The target was the FKBP-type peptidyl-prolyl cis-trans isomerase from Methanosarcina.

Target sequence: MECGKEKKKILKIAPEEAYGEYKDYLVQKIPLLRLELSEPPEAGERIITPGGKEVKVLDSTETCAILDFNHELAGKTLILEIKLVSIVSKPEI

Starting antibody, heavy and light variable domains, each numbered sequentially from its first residue: VH: EVHLVESGGGLVQPGRSLRLSCAASGFTVSDYRMHWVRQAPGKGLEWVSDIKAGTDSTGYADSVKGRFTVSRDNAKNSLYLQMNSLRGEDTAIYYCAKRTELAFGGPKSQIDVWGQGTTVTVSS VL: DIQMTQSPILLSASVGDRVTITCRASQSIGSYLNWYQQRTNGSPRLLIYAASRLASGVPSRFSGSGSGTDFTLTINSLQPDDEADYYCQQAKTSRPWTFGAGTRLEIK

Folding the sequences together gives this model.
Amino acid sequence: MECGKEKKKILKIAPEEAYGEYKDYLVQKIPLLRLELSEPPEAGERIITPGGKEVKVLDSTETCAILDFNHELAGKTLILEIKLVSIVSKPEI
Amino acid sequence: EVHLVESGGGLVQPGRSLRLSCAASGFTVSDYRMHWVRQAPGKGLEWVSDIKAGTDSTGYADSVKGRFTVSRDNAKNSLYLQMNSLRGEDTAIYYCAKRTELAFGGPKSQIDVWGQGTTVTVSS
Amino acid sequence: DIQMTQSPILLSASVGDRVTITCRASQSIGSYLNWYQQRTNGSPRLLIYAASRLASGVPSRFSGSGSGTDFTLTINSLQPDDEADYYCQQAKTSRPWTFGAGTRLEIK
Repeated sequence: MECGKEKKKILKIAPEEAYGEYKDYLVQKIPLLRLELSEPPEAGERIITPGGKEVKVLDSTETCAILDFNHELAGKTLILEIKLVSIVSKPEI
Repeated sequence: EVHLVESGGGLVQPGRSLRLSCAASGFTVSDYRMHWVRQAPGKGLEWVSDIKAGTDSTGYADSVKGRFTVSRDNAKNSLYLQMNSLRGEDTAIYYCAKRTELAFGGPKSQIDVWGQGTTVTVSS
Repeated sequence: DIQMTQSPILLSASVGDRVTITCRASQSIGSYLNWYQQRTNGSPRLLIYAASRLASGVPSRFSGSGSGTDFTLTINSLQPDDEADYYCQQAKTSRPWTFGAGTRLEIK
């Protein structure tokens, strides 16, 4: 059935219905010697793994880096603004 | 894929100003530490400035402190170098550069991206 | 600042030769030493990172070694396209990055 007019709706999508929960076990402390980086990592920077995945540096010490392997939207509630523009369908008999 | 293009170089008189641009494509400039490196004619490479990922923290070589300012425009995905009070010794090709780190080694990933450079000549 | 002393300044060799370029840091930089190639009218190209690891697309005739303060770039079986300037770069600190003065490799 057609609804004729534009309407706005705000949807909140919980993490379990979106990109999942933030998982503490995906935060890993890894020795710098194992990483073989061209320079010491800094918080906020990204590192690429052999599979091509980008991971974020949360912190580093003289010997270790703290890397976050979570999806960047993990644990986030998504807020979507949905606007109905038109519905074009014909009911079956 | 990943690409950096510098522009804004030219011939200027000492004491004048010039603004260099570095347009990035294939990545988000605010996610990575970005650098300016210069090379005087017939000379080696000299680091000039950087700007940290995700922050406004900037650093400068002693030779340019107080005269040069690095900045980023995230909407245009671009890096800038404002150069004031230019001197003859600032004459150089200016490169912008991005470093991407690889964990555990990986022969197919690109660690380093440099632009082609833009030439600044400071002369009377 | 960490100073990088690179030698020789000029190197002349023939195709097929094995050449070495050395770089010394004024203080320990661990393995945070990179090597760059720059051909005439070209931009710097990363060859070696973390002292000994080949960057993507770099032929295996290039190799790097060393740690701490003393580092070596070796080119085995020199090819005509290896004619370039070569720079070492310390990245232990980034403010500033520090480069060697460079080595010009000429092919006879």

All structures and all binding outcomes below were predicted by a structure prediction model; nothing was measured in an assay.

## Trial 1: light Y32->F / Y49->T

Two light-chain mutations were made to the starting antibody, which served as the first template: Y32->F in CDR-L1 and Y49->T in the framework. The pair was predicted to bind worse, so the template was kept. In the template, light Y32 packed against target S38, E39 and P40, a loop, and light Y49 packed against target S38. The model did not settle on a trustworthy pose for the variant, so its new contacts could not be read. Threonine has no aromatic ring to replace that of Y49, which may have mattered, but the trial could not separate the two mutations.

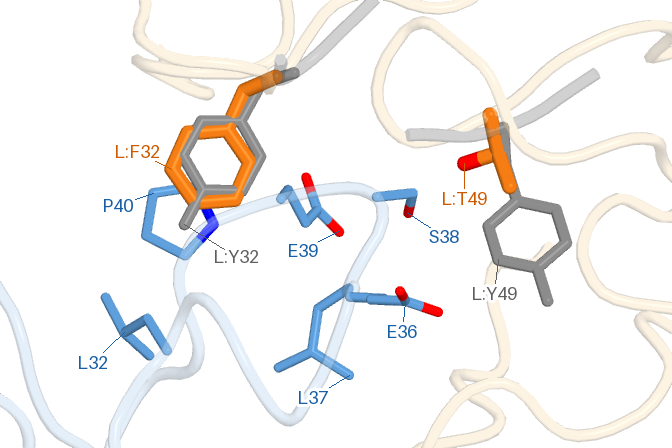
Light Y32->F / Y49->T near target S38, E39 and P40, with the old side chains in gray, the new ones in orange and the target's residues in blue. Here and below, any dashes link polar atoms that lie close in one sampled model; the discussion ignores those that don't recur across predictions.

## Trial 2: light Y32->W

This trial placed a larger aromatic residue at light position 32. The variant was predicted to bind about as well as the template, which stayed in place. Light W32 kept the packing on target S38, E39 and P40 and added target L37. Nearby, heavy R33 gained a salt bridge with target E39, a side-chain H-bond to the backbone of target P40 and packing on target E42, while heavy R99 lost its packing on target E39. Tryptophan, like tyrosine, is a flat aromatic, which probably explains why the exchange was tolerated.

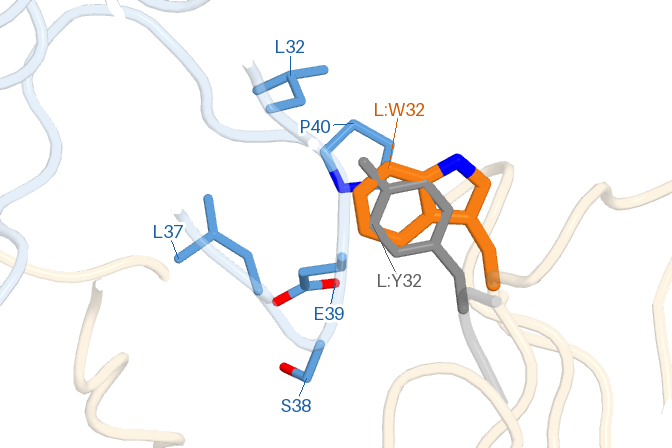
Light Y32->W beside target L37, S38, E39 and P40.

## Trial 3: heavy A53->Q / light Y32->F

A CDR-H2 mutation, heavy A53->Q, was combined with light Y32->F. The outcome was level with the template, and neither mutation was carried forward. Heavy A53 had only brushed target G44 and E45, and the longer, polar glutamine did no more. Light F32 held the same target residues as the tyrosine had: S38, E39 and P40. Phenylalanine differs from tyrosine only by lacking the hydroxyl, so the ring probably did most of the work at light position 32. The paired mutation leaves some doubt, since a small gain at one site could have hidden a small loss at the other.

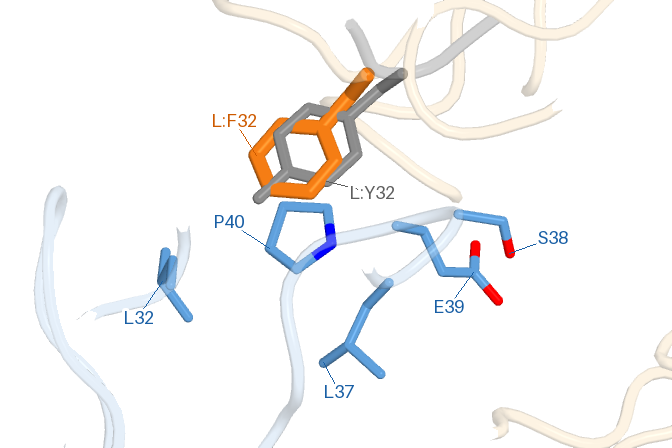
Light Y32->F, one of this trial's two mutations, beside target S38, E39 and P40.

## Trial 4: heavy D31->I

In CDR-H1, an acidic residue was exchanged for a greasy one. Predicted binding was essentially unchanged, and the template remained as it was. Heavy D31 had packed on target R46 and formed a salt bridge with it. Heavy I31 still packed on target R46 but, having no charge, could not keep the salt bridge. The likely reading is that this salt bridge, though sensible on paper, contributed little to the predicted binding.

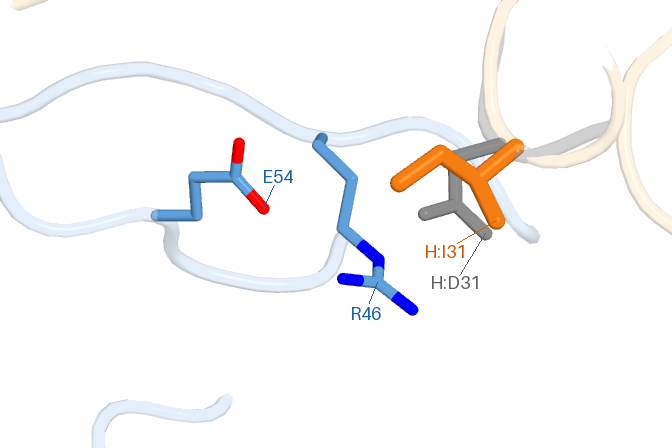
Heavy D31->I facing target R46, with target E54 nearby.

## Trial 5: heavy R33->N / R99->N

Two heavy-chain arginines, R33 in CDR-H1 and R99 in CDR-H3, were both changed to asparagine. The variant was predicted to bind much worse, and the template was retained. Heavy R33 had formed salt bridges with target E42 and E45, while heavy R99 had packed on target E39 and formed a salt bridge with it. No reliable pose emerged for the variant. Asparagine is shorter and uncharged, so losing positive charge opposite three target glutamates is a plausible cause. How much each arginine contributed remained open.

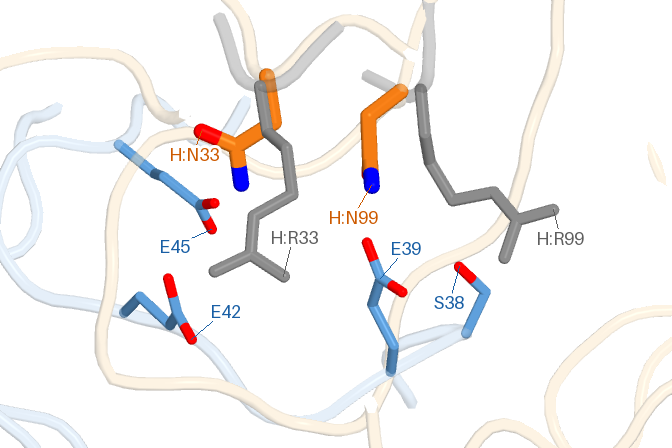
Heavy R33->N / R99->N near target E39, E42 and E45, with the variant laid onto the earlier pose.

## Trial 6: light A91->G

This mutation removed the small side chain of light A91 in CDR-L3. It made no clear difference to predicted binding, so the template did not change. Light A91 had packed on target E39; light G91 merely sat near target S38, E39 and P40. Elsewhere, heavy E101 gained a side-chain H-bond to the backbone of target E39, and heavy P107 began packing on target P50. Alanine offers only a methyl group, so there was probably little to lose here.

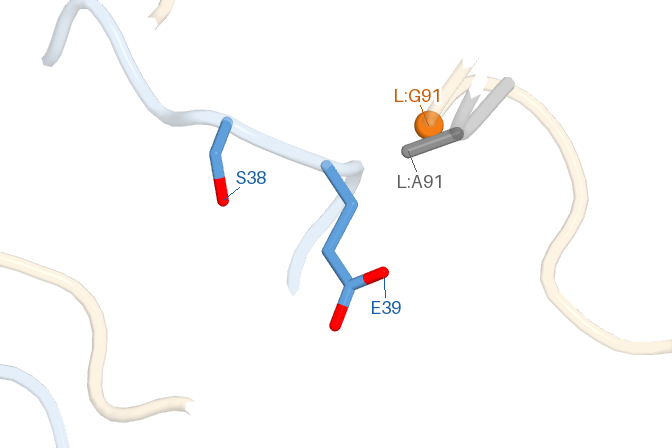
Light A91->G near target S38 and E39.

## Trial 7: heavy A53->G

Heavy A53 in CDR-H2 was trimmed to glycine. The prediction again matched the template, which was kept. The alanine had touched target G44 and E45 only lightly, and the glycine stayed close to target G44 alone. Since the original side chain made so little contact, its removal would be expected to cost little.

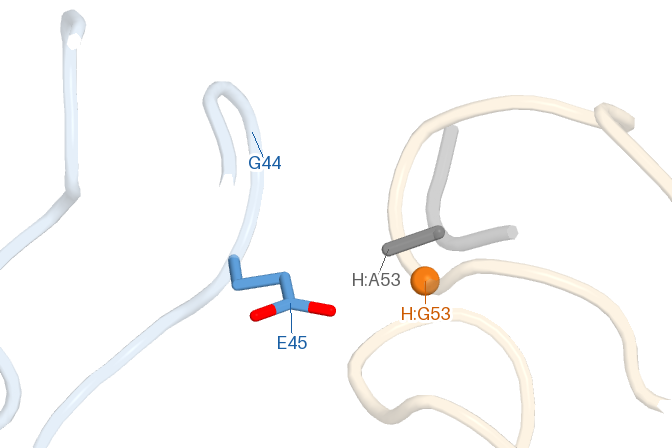
Heavy A53->G near target G44 and E45.

## Trial 8: light Y32->R

Here light position 32 received a long, positively charged side chain. The variant was predicted to bind much worse, and the template stood. Light Y32 had packed on target S38, E39 and P40; with arginine, the model found no pose it could support, so no replacement contacts can be described. Arginine might have seemed suited to a site beside target E39, but it lacks an aromatic ring, and its charge evidently did not make up for that in the prediction.

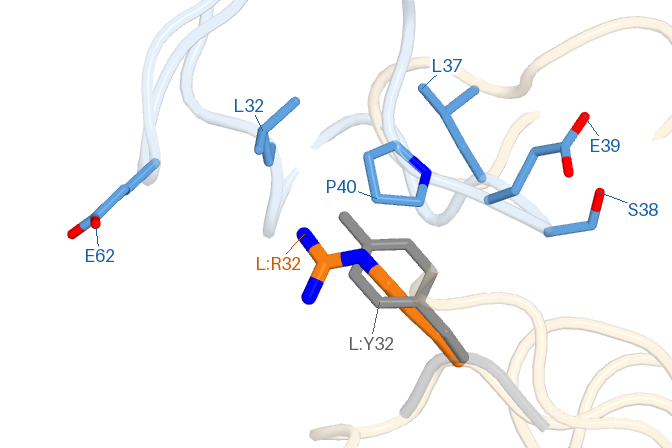
Light Y32->R near target S38, E39 and P40, with the variant laid onto the earlier pose.

## Trial 9: light A91->R

The CDR-L3 alanine at light position 91 was replaced by arginine. This variant was predicted to bind better and became the new template. Light A91 had only packed on target E39, whereas light R91 packed there and also formed a salt bridge. Heavy L102 gained packing on target P41 and E45, and heavy F104 on target I47. There were losses too: the salt bridge from heavy D31 to target R46, the packing of heavy F104 on target I30 and the H-bond from light W97 to target E39. The new pairing of opposite charges is the most likely source of the gain.

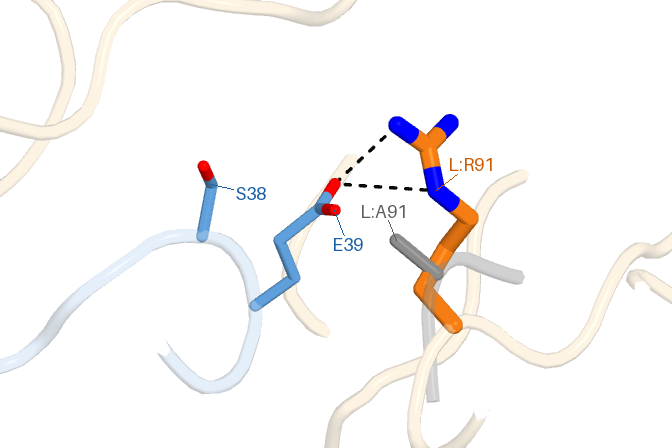
Light A91->R reaching target E39, with target S38 alongside.

## Trial 10: heavy L102->P / light Y49->F

Heavy L102->P in CDR-H3 was joined with light Y49->F in the framework. The pair was predicted to bind worse than the template, which was not replaced. Heavy L102 had packed on target P41, E45 and I47 and made a backbone-to-backbone H-bond with target I48. Heavy P102 only came near target E36, S38 and I48, and the whole pose shifted. Heavy F104 lost its packing on target L35 and I47 and its backbone H-bond with target I48. Light F49, by contrast, still packed on target S38. The smaller, more rigid proline may have disturbed the loop, although the trial did not isolate it.

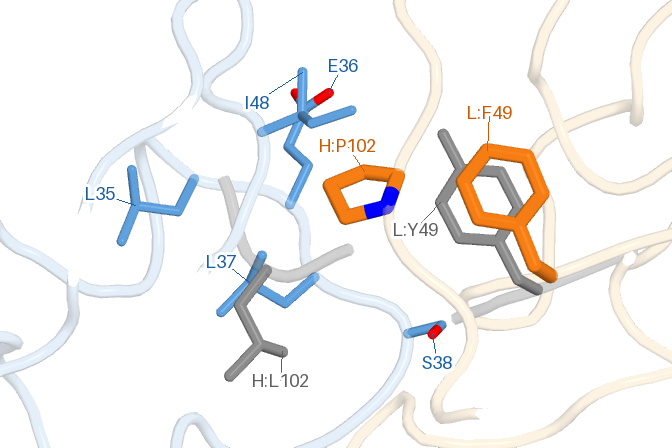
Heavy L102->P / light Y49->F near target S38 and I48, with the old binder laid onto the new pose.

## Trial 11: heavy L102->R / light Y32->L

This trial put a charged residue at heavy position 102 and an aliphatic one at light position 32. Predicted binding was much worse, and the template was unchanged. The leucine at heavy 102 had packed on target P41, E45 and I47, with a backbone H-bond to target I48; light Y32 had packed on target S38, E39 and P40. The variant had no dependable pose. Heavy R102 brought charge to a partly greasy contact, and light L32 removed an aromatic ring. Either change could have contributed, and their shares cannot be told apart.

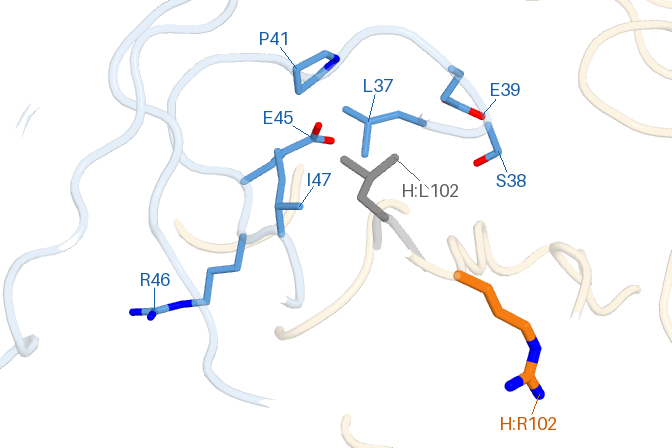
Heavy L102->R, one of this trial's two mutations, near target P41, E45 and I47, with the variant laid onto the earlier pose.

## Trial 12: heavy R99->H

Heavy R99 in CDR-H3 was changed to histidine, with no other mutation. The result was a much worse predicted binder, and the template was kept. In the template, heavy R99 packed on target E39 and made salt bridges with both target E39 and E45. With histidine, the model could not place the complex convincingly. Histidine is shorter than arginine and mostly uncharged at neutral pH, so it was probably a poor substitute between two glutamates.

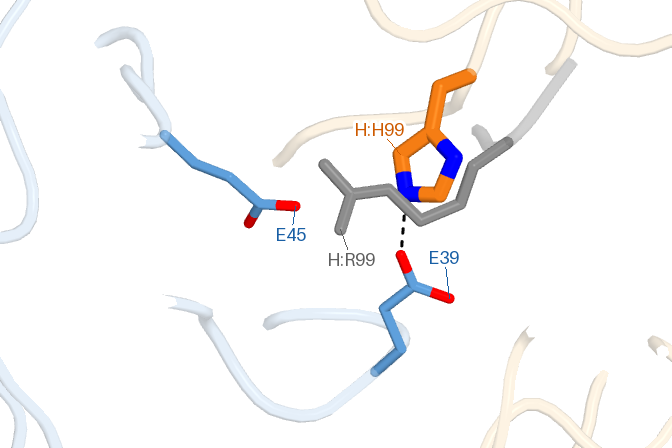
Heavy R99->H near target E39 and E45.

## Trial 13: heavy F104->W

One large aromatic residue in CDR-H3 was exchanged for another. The variant was predicted to bind better and was carried forward as the template. Heavy F104 had packed on target L35, I47, T49, P50, V55, L67 and F69. Heavy W104 packed on a shorter list, target I30, L35, P50 and F69, but added a side-chain H-bond to the backbone of target R34. The backbone H-bond with target I48 was preserved, and heavy E101 began to pack on target I48. Tryptophan combines a broad greasy surface with a polar group, which may be why it suited this pocket better than phenylalanine.

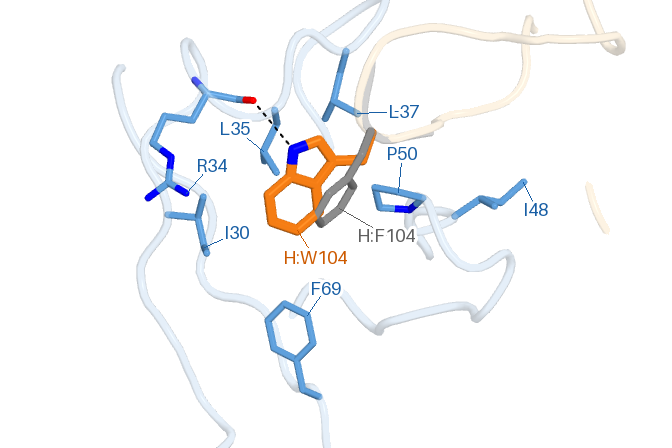
Heavy F104->W among target I30, R34, L35, P50 and F69.

## Trial 14: heavy P107->K

Heavy P107 in CDR-H3 was replaced by lysine. The variant was predicted to bind worse, leaving the template in place. The proline had only grazed target S38, and the lysine found no lasting partner on the target. Changes appeared elsewhere: heavy R99 gained a side-chain H-bond to the backbone of target P40 and packing on target E45, and heavy W104 gained packing on target T49. Against that, heavy R33 lost its salt bridge with target E45, and heavy K52 lost both packing and a salt bridge with target E42. These lost charge pairs fit the poorer prediction, but the contacts do not show how position 107 caused them.

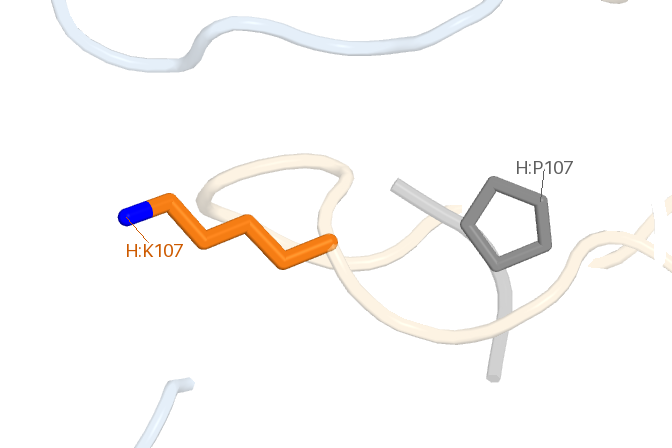
Heavy P107->K, with the old binder laid onto the new pose and no target residue close enough to be drawn.

## Trial 15: heavy P107->M / light S94->D

Methionine at heavy position 107 was combined with aspartate at light position 94 in CDR-L3. The pair was predicted to bind much worse, so the template was retained. Heavy M107 gained packing on target I48, and heavy W104 on target T49. Light S94 had sat near target E39 and E42; light D94 placed a negative charge close to target E42. Also lost were the salt bridge from heavy R33 to target E45, the side-chain H-bond from heavy K52 to the backbone of target A43 and the backbone H-bond between heavy G106 and target E36. Repulsion between like charges may have contributed, but the two mutations were not separated.

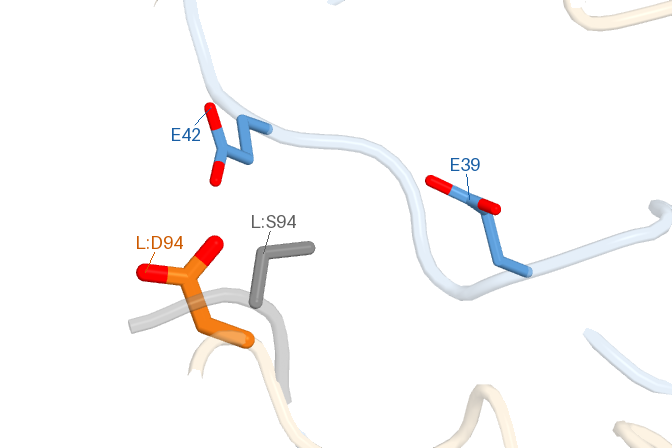
Light S94->D, one of this trial's two mutations, near target E39 and E42.

## Trial 16: light Y32->M

Light Y32 was changed to methionine, which is long and greasy but not aromatic. Predicted binding was much worse, and the template was not replaced. Light M32 still packed on target E39 and P40 but no longer on target S38. Heavy W104 gained packing on target T49, while three contacts disappeared: the side-chain H-bond from heavy K52 to the backbone of target A43, the packing of heavy L102 on target E45 and the salt bridge from light K92 to target E62. Greasiness without a ring was probably not enough at this position.

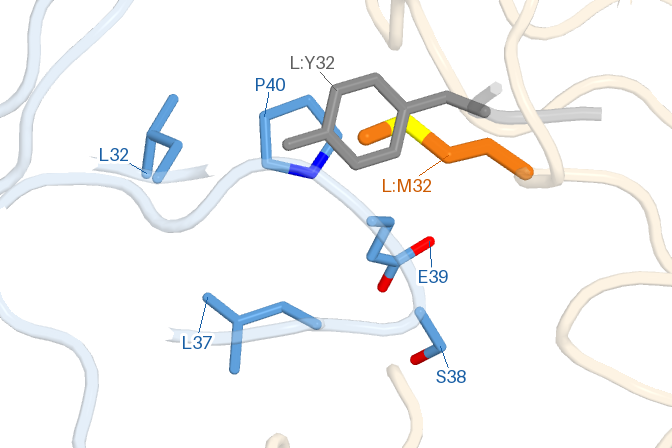
Light Y32->M beside target S38, E39 and P40.

## Trial 17: heavy G105->S / light K92->Y

A serine in CDR-H3 was paired with a tyrosine in CDR-L3. The combination was predicted to bind worse, and the template remained. Heavy S105 kept the backbone H-bond with target L35 and added an H-bond to target E36. Light K92 had made a salt bridge with target E62, whereas light Y92 only lay near target P40 and E62. Heavy K52 lost its packing on target E42 and its H-bond to the backbone of target A43, and heavy L102 its packing on target E45; heavy W104 gained target T49. The loss of lysine's charge opposite target E62 may have hurt, though serine's part is unknown.

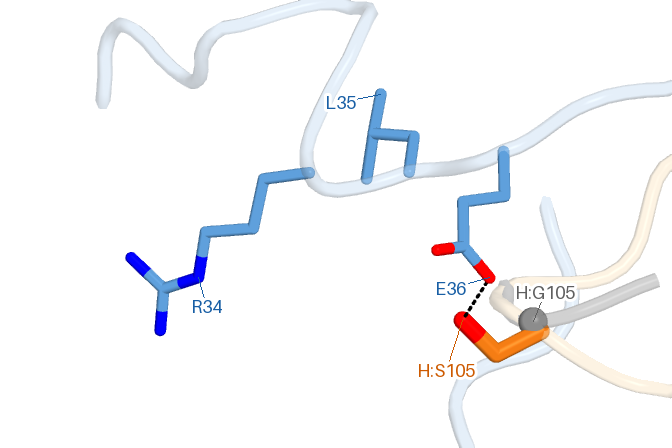
Heavy G105->S, one of this trial's two mutations, near target L35 and E36.

## Trial 18: heavy E101->R / A103->V

Two CDR-H3 mutations were made together, one reversing a charge and one enlarging a small greasy side chain. The pair was predicted to bind better and became the template. Heavy E101 had packed on target I48; heavy R101 kept that packing and added a salt bridge with target E54. Heavy A103 had touched its surroundings only lightly, while heavy V103 packed on target I48. Heavy W104 also gained packing on target T49. Added charge pairing and added greasy contact both fit the improvement, but their separate contributions are unknown.

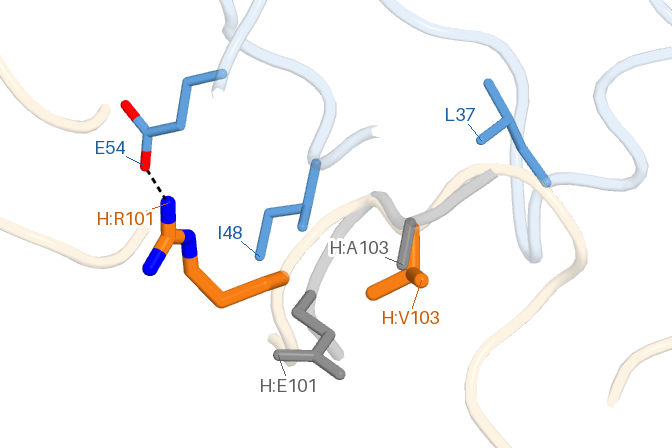
Heavy E101->R / A103->V near target I48 and E54.

## The overall best

The variant from Trial 18 was the overall best and was predicted to bind much better than the starting antibody. It carried light A91->R and heavy F104->W / E101->R / A103->V.

Final antibody, heavy and light variable domains: VH: EVHLVESGGGLVQPGRSLRLSCAASGFTVSDYRMHWVRQAPGKGLEWVSDIKAGTDSTGYADSVKGRFTVSRDNAKNSLYLQMNSLRGEDTAIYYCAKRTRLVWGGPKSQIDVWGQGTTVTVSS VL: DIQMTQSPILLSASVGDRVTITCRASQSIGSYLNWYQQRTNGSPRLLIYAASRLASGVPSRFSGSGSGTDFTLTINSLQPDDEADYYCQQRKTSRPWTFGAGTRLEIK

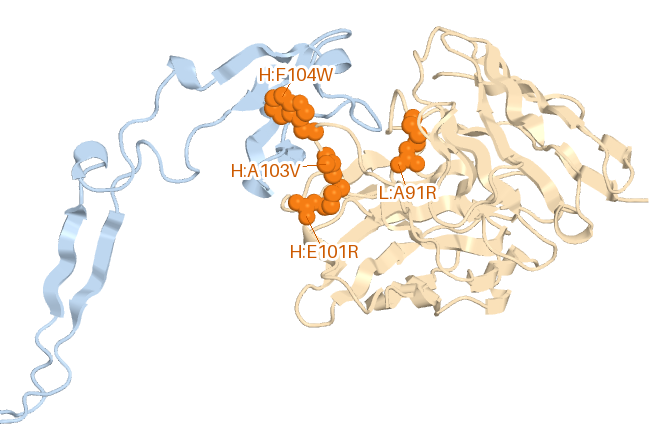
The whole final complex, with the target in pale blue, the binder in pale orange and the side chains that differ from the start as orange spheres.

## What this target wants from a binder

The predictions favor positive charge facing the target's many glutamates. Heavy R99, between target E39 and E45, was the clearest case: histidine alone was much worse. Heavy R33 probably helps too, but it was tested only together with R99. Light position 91 favored arginine, while alanine and glycine were about equal. Light K92 and heavy K52 paired with target E62 and E42 in the final model; keeping them is prudent, though K92 was changed only in a pair and K52 never.

Light position 32 favors an aromatic side chain over target S38, E39 and P40. Tryptophan matched tyrosine, and phenylalanine did so in one pair, while arginine and methionine were much worse.

In CDR-H3, heavy position 104 favors a large aromatic, with tryptophan ahead of phenylalanine. Heavy L102 is best kept, since both variants carrying a replacement did worse, each with a second mutation present. Arginine at heavy 101 and valine at heavy 103 are favored as a pair.

The predictions advise against lysine at heavy 107, and suggest caution over acidic residues at light 94, near target E42. Heavy positions 31 and 53 were more forgiving in the starting antibody, and so offer less to gain from the changes tried.